# A nanobody against the helical face of a MarR regulator

An exposed valine on a target helix sits at the centre of this site, ringed by the binder's hydrophobic side chains. The target is a MarR family transcriptional regulator from Actinomycetes, and the binder is a 119-residue nanobody.

Target sequence: MLLTLPGFLDAQLQRDEDLSLFGYLVMAGLSDAPERTLRMSELAVLTQGSLSRLSHAVAKLERNGWVERRPCPGNGRVTIATLTDAGTAKLVAAAPGHVAAVRRLVTDPLGPELFARLGEASRRILDVTAGPGYPAIPRRAEERTDDRTDDRADDRTDNGADNGA

Starting nanobody: QVQLVESGGGVVQPGRSLRLSCAASPVTANYNVMGWYRQAPGKQRELVAYIYRKDDITRYADSVKGRFTISRDNSKNTMYLQMNSLKPEDTAVYYCARLRLRIYPEIYWGQGTQVTVSS

Predicted starting complex, target first:
Amino acid sequence: MLLTLPGFLDAQLQRDEDLSLFGYLVMAGLSDAPERTLRMSELAVLTQGSLSRLSHAVAKLERNGWVERRPCPGNGRVTIATLTDAGTAKLVAAAPGHVAAVRRLVTDPLGPELFARLGEASRRILDVTAGPGYPAIPRRAEERTDDRTDDRADDRTDNGADNGA
Amino acid sequence: QVQLVESGGGVVQPGRSLRLSCAASPVTANYNVMGWYRQAPGKQRELVAYIYRKDDITRYADSVKGRFTISRDNSKNTMYLQMNSLKPEDTAVYYCARLRLRIYPEIYWGQGTQVTVSS
């Protein structure tokens, strides 16, 4: 299940939308952000990918005109990524087919109660496996390691299951 | 459960206008896009227009640009699609939707309303 389910979702998106699952997750993460913009480091945490994997995915999305990267205004050492209007349109067009696939493969077989329990079980495992290959959702009040005055506060919950659809 | 109820569909002659409405209940802020899709017989459901909730940016499919206008009234929790200069190729079932676009996306559909443009 854990090794095969992402492959089925990736195949659906590539077949239906010419879009990888990871590319979809990048755009979806940006779409939920203020001004559809995140720092690349924040986006890597949110999508649970390495910066290297994220950079490759974003480069592909940029070639399609769906994402743009720019130096952060006022801090040229920080790179931000923004979902473009074309990227938003692509994501909105792709969502019905992808949501239908998620419902058919995951939520419908489980029902709401079992799905909620899967979310709790997954969160407990993520609490243990939080490492470079399995980054947790952004922690609220993590102030000792970096400046957290930006849009990271948009998701104030510390739920791994709240990564949401 | 979010329920979406479309109204305003019907049969019209080419060149005429229709206004679709989509009322949502209960009121909720757990979405970032609201939009209209349509599905003609034998075709896939396609995006017609959407509003991005946070900044009210709107977008239209190329086939409807300049003819259709999407809008919303937050006080009534209602979305509209004004359809002007209707063509036979606009014939479809029109669905309103609310979307939460995130890593695990959610979409809520209305039941659909038929629009038929016949010459």

The structures and binding effects described here may be plausible, but all are computed rather than measured. Numbering runs sequentially along each chain, not by an antibody scheme.

That valine, target Val92, meets binder Val33 in CDR1, Leu47 in the framework, Tyr50 in CDR2 and Leu99 in CDR3. Further along, CDR3 covers target Pro96 and Val99, and it also reaches another target helix bearing Tyr24, Ser31 and Asp32. Each design makes one replacement in the parent, the best design so far.

## CDR3 along the helices

Think of Ile107 to Trp as a large downgrade to predicted binding. In the parent, this CDR3 isoleucine rests on target Pro96 and Val99; with tryptophan, no reliable bound arrangement emerges. The indole is probably too bulky for the space.

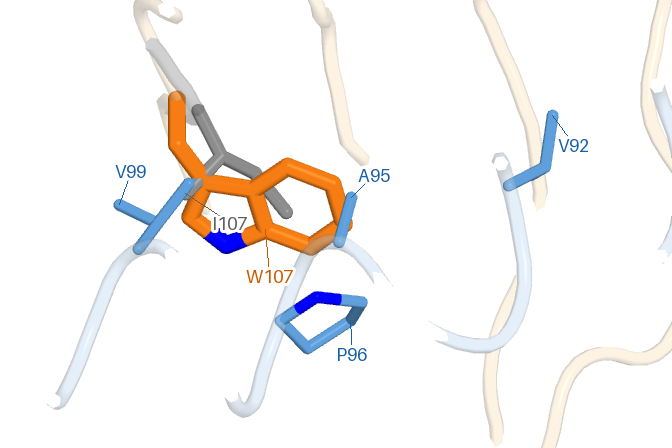
Ile107 to Trp, laid onto the parent's pose, with the old side chain gray, the new one orange, and target Val92, Ala95, Pro96 and Val99 blue. In every panel, a dashed line is a polar contact in that particular model; the text goes by what most predictions agree on, which may be fewer bonds.

On this prediction, Arg102 to Gly would make binding stronger. The CDR3 arginine only grazes target Tyr24, Ala28 and Asp32, whereas glycine's backbone hydrogen-bonds to Tyr24. The binder shifts: its Asp55 gains a salt bridge to target Arg36, and its Leu101 trades a backbone hydrogen bond to target Ser31 for contact with Val92. Removing the side chain may let the loop settle closer. This design becomes the parent.

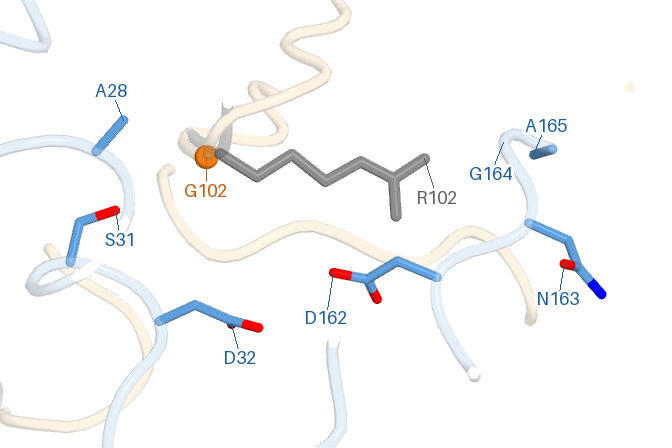
Arg102 to Gly, with target Ala28, Ser31 and Asp32.

## The edges of the interface

In the Asp55 to Glu variant, the binder's modelled hold on the target is about the same. Either CDR2 carboxylate pairs with target Arg36, so the extra length seems tolerated. Binder Leu47 gains contact with target Ala93, while binder Arg59 loses its hydrogen bond to the backbone of target Asp85. Asp55 stays.

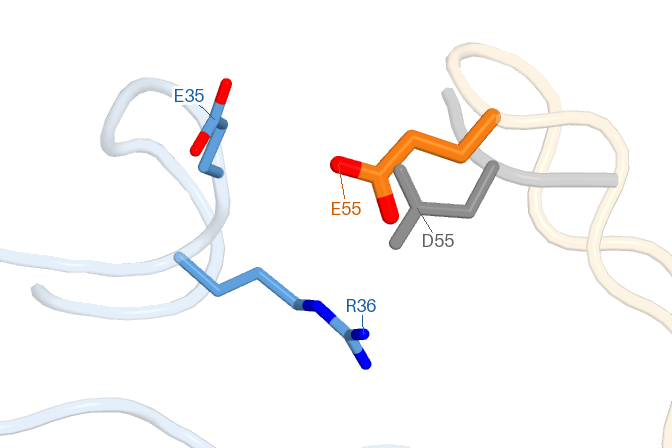
Asp55 to Glu, with target Glu35 and Arg36.

For Tyr108 to Phe, computed binding is on par with the parent's. Neither CDR3 ring makes lasting contact with the target, which probably explains why the hydroxyl matters little. The parent keeps tyrosine.

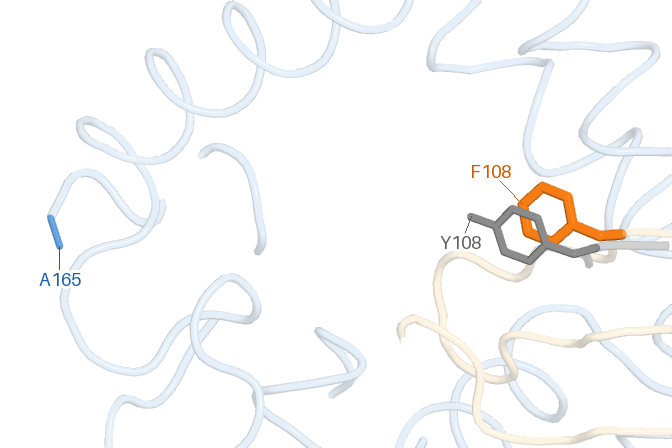
Tyr108 to Phe, with target Ala165.

## CDR2 beside the central valine

Think of Tyr50 to Ile as a severe downgrade to expected binding. The tyrosine lies across target Thr88, Ala89 and Val92 and hydrogen-bonds to the Ala89 backbone. Isoleucine, with neither a flat ring nor a hydroxyl, yields no convincing complex and is dropped.

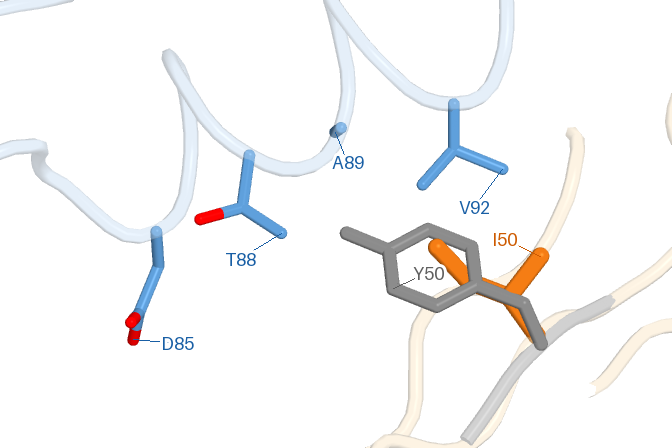
Tyr50 to Ile, laid onto the parent's pose, with target Asp85, Thr88, Ala89 and Val92.

On this prediction, Tyr50 to Val would make binding much weaker. Valine reaches only target Val92, the binder moves, and its Gly102 loses the hydrogen bond to target Tyr24. Both branched replacements suggest that hydrophobicity alone cannot stand in for tyrosine's reach and hydrogen bonding.

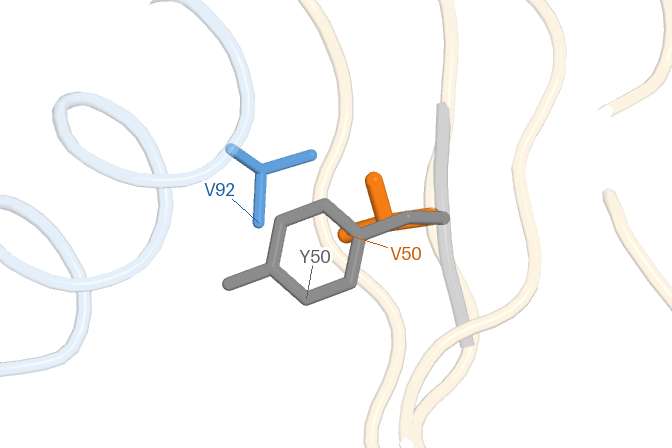
Tyr50 to Val, with the parent laid onto the new pose beside target Val92.

## CDR3 across the hydrophobic surface

In the Ile107 to Val variant, the predicted hold is essentially unchanged. Valine keeps the contacts with target Pro96 and Val99 and the parent's backbone hydrogen bond to target Arg103. As the pose adjusts, binder Leu99 meets target Pro96, binder Leu101 meets target Ser31, and binder Gly102 switches its hydrogen bond from target Tyr24 to Ser31. A smaller branched residue apparently fits, but Ile107 stays.

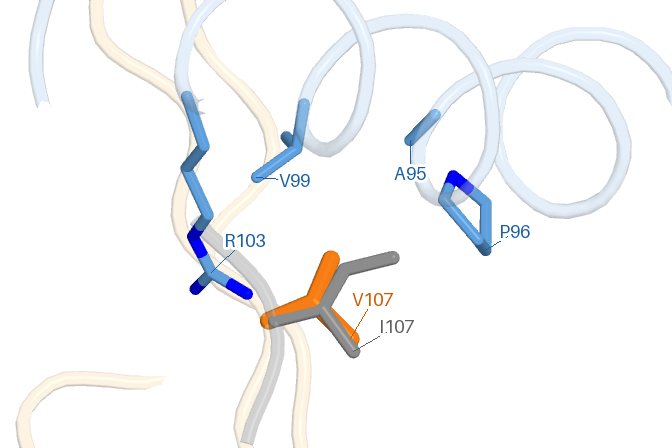
Ile107 to Val, with the parent laid onto the new pose beside target Ala95, Pro96, Val99 and Arg103.

Ile107 to Trp, now assessed in the Gly102 parent, gives far weaker computed binding. Where isoleucine engages target Pro96, Val99 and Arg103, tryptophan again leaves no dependable pose. The change at binder position 102 seems to create no room here.

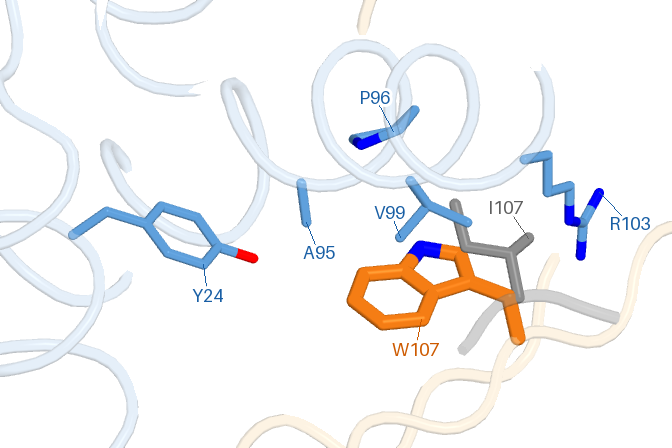
Ile107 to Trp, with target Tyr24, Ala95, Pro96, Val99 and Arg103.

Think of Ile103 to Met as neutral for predicted binding. Isoleucine touches target Leu25 and Leu46, while the flexible methionine lies along Leu25, Ala28 and Gly29. Binder Leu47 gains target Ala93, but binder Asp55 and Arg59 lose their polar links to target Arg36 and Asp85. Gains and losses may cancel, and the parent stands.

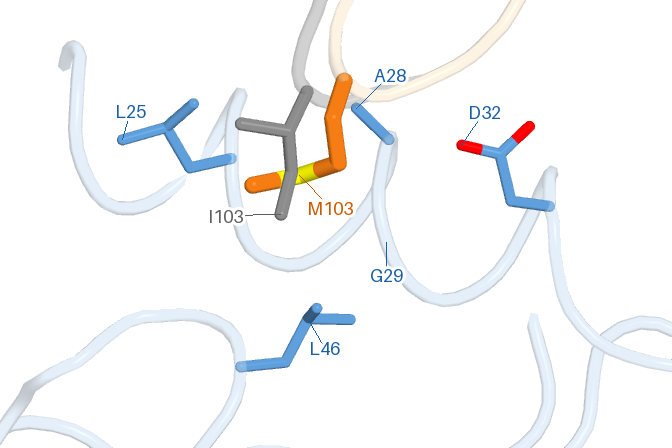
Ile103 to Met, with target Leu25, Ala28, Gly29, Asp32 and Leu46.

On this prediction, Leu101 to Ser would make binding far weaker. Leucine nestles against target Leu91 and Val92; serine instead hydrogen-bonds to target Ser31. The binder shifts, and its Asp55 separates from target Arg36. A small polar group seems a poor exchange for buried hydrocarbon.

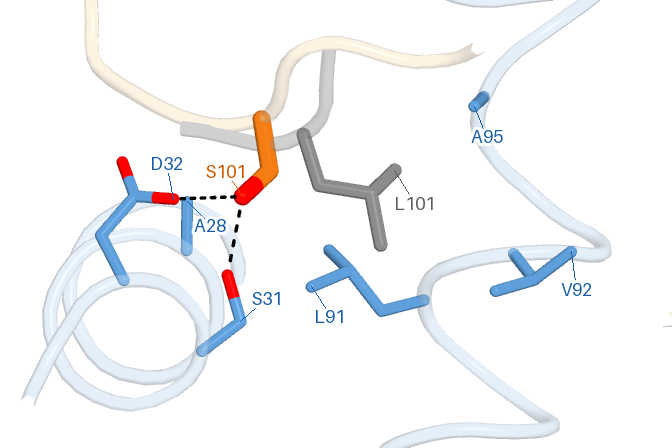
Leu101 to Ser, with target Ser31, Leu91 and Val92.

In the Gly102 to Leu variant, the modelled hold is much weaker. Leucine leans on target Asp32, and the backbone hydrogen bond to target Tyr24 disappears. In the altered pose, binder Asn32 hydrogen-bonds to target Asp32, but binder Tyr50 loses its grip on target Ala89 and binder Asp55 loses its salt bridge. The added bulk probably pushes the binder out of register, and glycine stays.

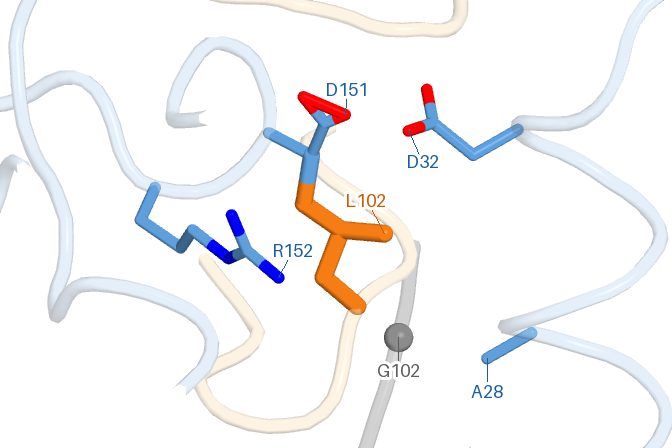
Gly102 to Leu, with the parent laid onto the new pose beside target Ala28 and Asp32.

## Charged residues at the rim

For Glu106 to Trp, expected binding is level with the parent's. This CDR3 glutamate only brushes target Val99 and Arg103, whereas tryptophan lies against both. The pose changes and binder Asp55 loses target Arg36, perhaps offsetting the added contact. Glu106 is retained.

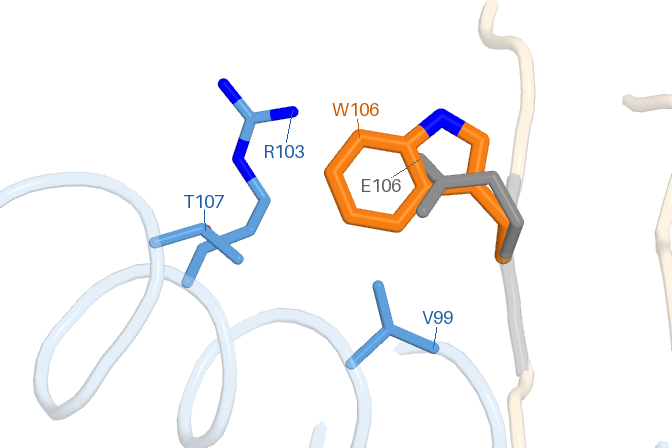
Glu106 to Trp, with target Val99, Arg103 and Thr107.

Think of Lys54 to Asp as a neutral replacement for computed binding. The CDR2 lysine hydrogen-bonds to the backbone of target Asp32, while aspartate finds no consistent partner. That bond may be worth little because water can substitute for it. The parent keeps lysine.

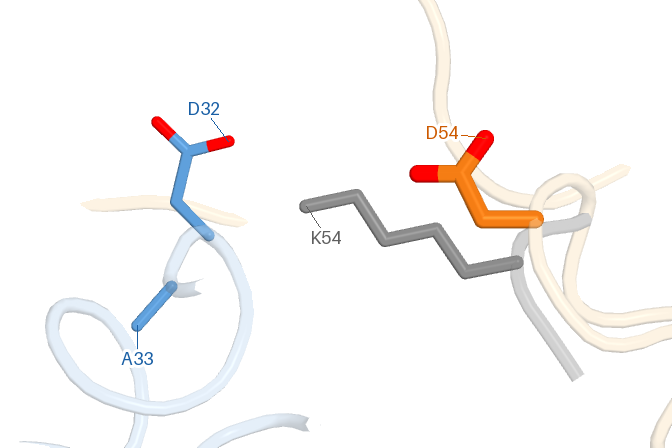
Lys54 to Asp, with target Asp32 and Ala33.

## Between the target's helices and loops

On this prediction, Leu101 to Phe would make binding stronger. Phenylalanine keeps target Leu91 and Val92 and extends to Ala28, plausibly filling the space between the helices better. The binder repositions: its Asn32 hydrogen-bonds to target Ser31 and Asp32, and its Lys54 rests against that aspartate. Framework Tyr37 and Trp109 leave target Pro96, and Tyr37 also loses its hydrogen bond to the target Val92 backbone. Phe101 is carried forward.

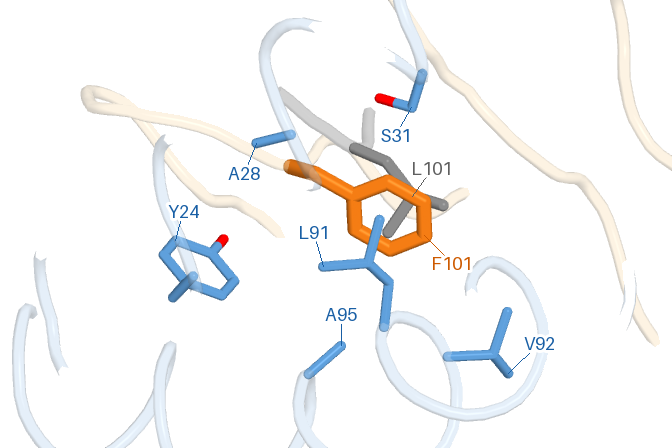
Leu101 to Phe, with target Ala28, Ser31, Leu91 and Val92.

In the Tyr52 to Arg variant, the predicted hold is stronger. Both CDR2 side chains contact target Arg36 and Thr88. Arginine gives up a hydrogen bond to the target Ser31 backbone but forms one to Thr88 and a salt bridge to Asp85, which likely outweigh repulsion from Arg36. With the accompanying shift, binder Arg100 pairs with target Asp32, while binder Lys54 stops resting on it. Arg52 joins the parent.

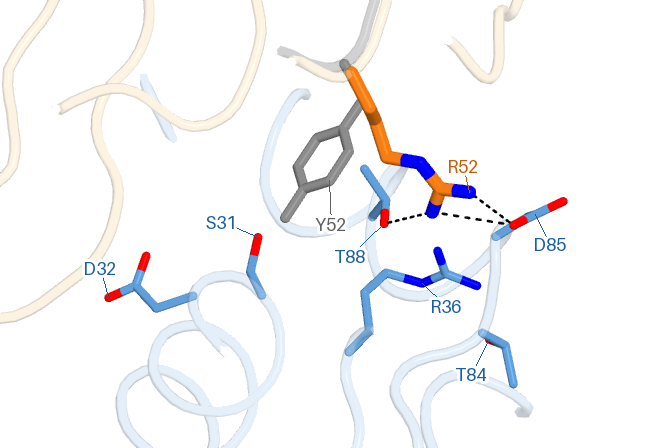
Tyr52 to Arg, with target Ser31, Arg36, Asp85 and Thr88.

## The base and tip of CDR3

For Gly102 to Gln, modelled binding is weaker than the parent's. Glutamine contacts target Ala28 and Asp32, the backbone hydrogen bond to target Tyr24 passes to binder Phe101, and binder Arg100 loses its salt bridge. Arginine, leucine and glutamine all trail glycine, suggesting that this turn needs compactness or backbone freedom.

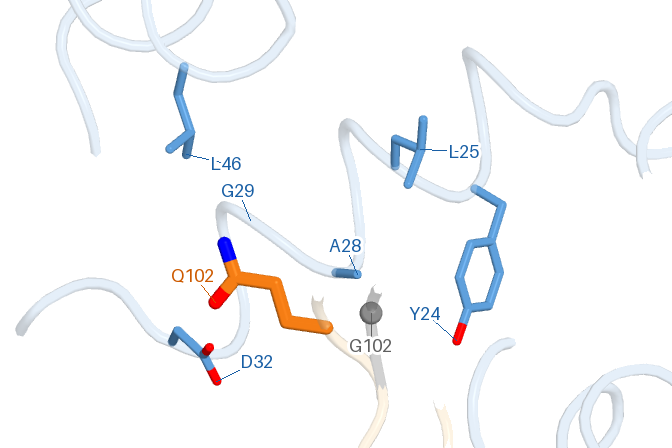
Gly102 to Gln, with target Tyr24, Ala28 and Asp32.

Think of Leu99 to Asn as a downgrade to predicted binding. Leucine covers target Val92 and Ala95, which asparagine scarcely reaches. The binder shifts, and its Arg100 parts from target Asp32. A polar amide probably suits this nonpolar patch poorly, and Leu99 stays.

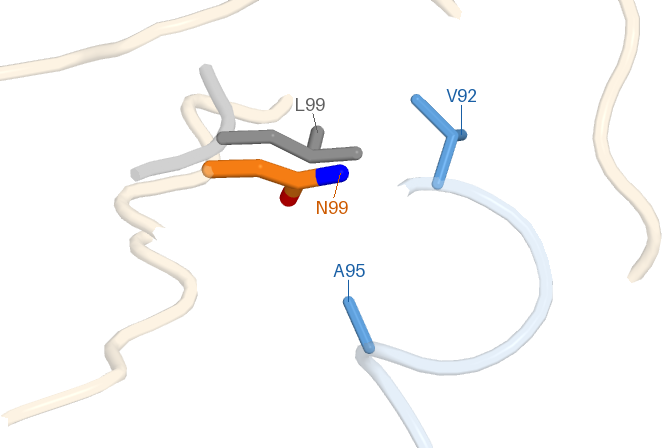
Leu99 to Asn, with target Val92 and Ala95.

On this prediction, Tyr104 to Phe would make binding little different. Either ring sits against target Phe115, so the hydroxyl appears dispensable, although binder Pro105 loses contact with target His98. The parent is unchanged.

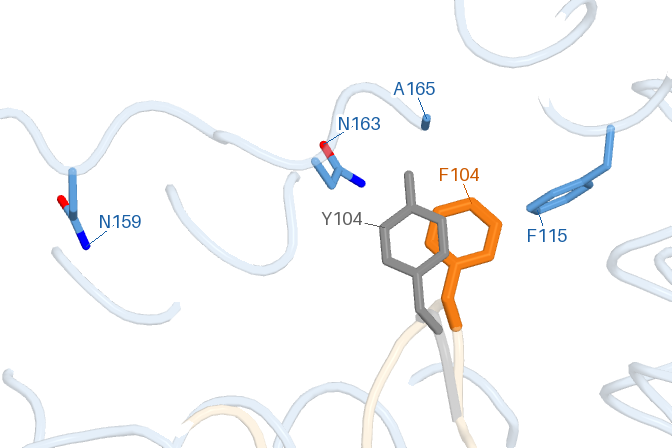
Tyr104 to Phe, with target Phe115.

## The whole interface

The best design combines Arg102 to Gly, Leu101 to Phe and Tyr52 to Arg. It is predicted to bind far better than the starting nanobody, with a confidently modelled interface.

Best design: QVQLVESGGGVVQPGRSLRLSCAASPVTANYNVMGWYRQAPGKQRELVAYIRRKDDITRYADSVKGRFTISRDNSKNTMYLQMNSLKPEDTAVYYCARLRFGIYPEIYWGQGTQVTVSS

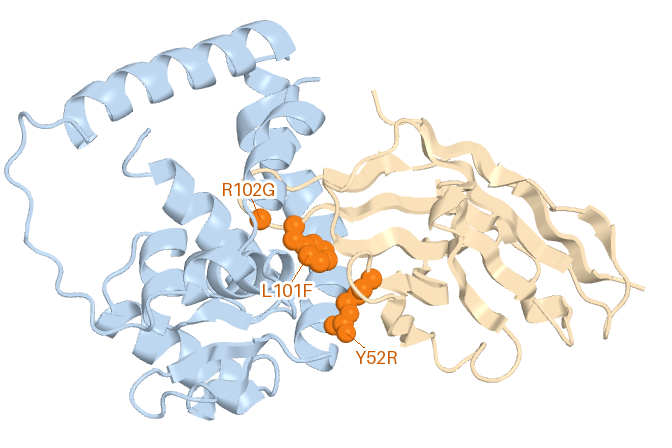
The whole complex, with the target pale blue, the binder pale orange and the side chains that differ from the start as orange spheres.

The predictions favor a hydrophobic core around target Val92. On the binder, that means Tyr50 with its ring and hydroxyl, nonpolar Leu99, and Phe101 spanning the two helices. They favor glycine at binder position 102, beside target Tyr24, and a modest branched residue, isoleucine or valine, at 107 over target Pro96 and Val99.

Around that core, they favor binder Arg52 reaching target Asp85 and Thr88. Binder Asp55 and Arg100 also pair with target Arg36 and Asp32, though no design isolates the worth of those bridges. Binder positions 54, 55, 103, 104, 106 and 108 tolerate the replacements tried. The binder changes to avoid, on these predictions, are branched aliphatic residues at 50, small polar residues at 99 or 101, sizeable side chains at 102 and tryptophan at 107.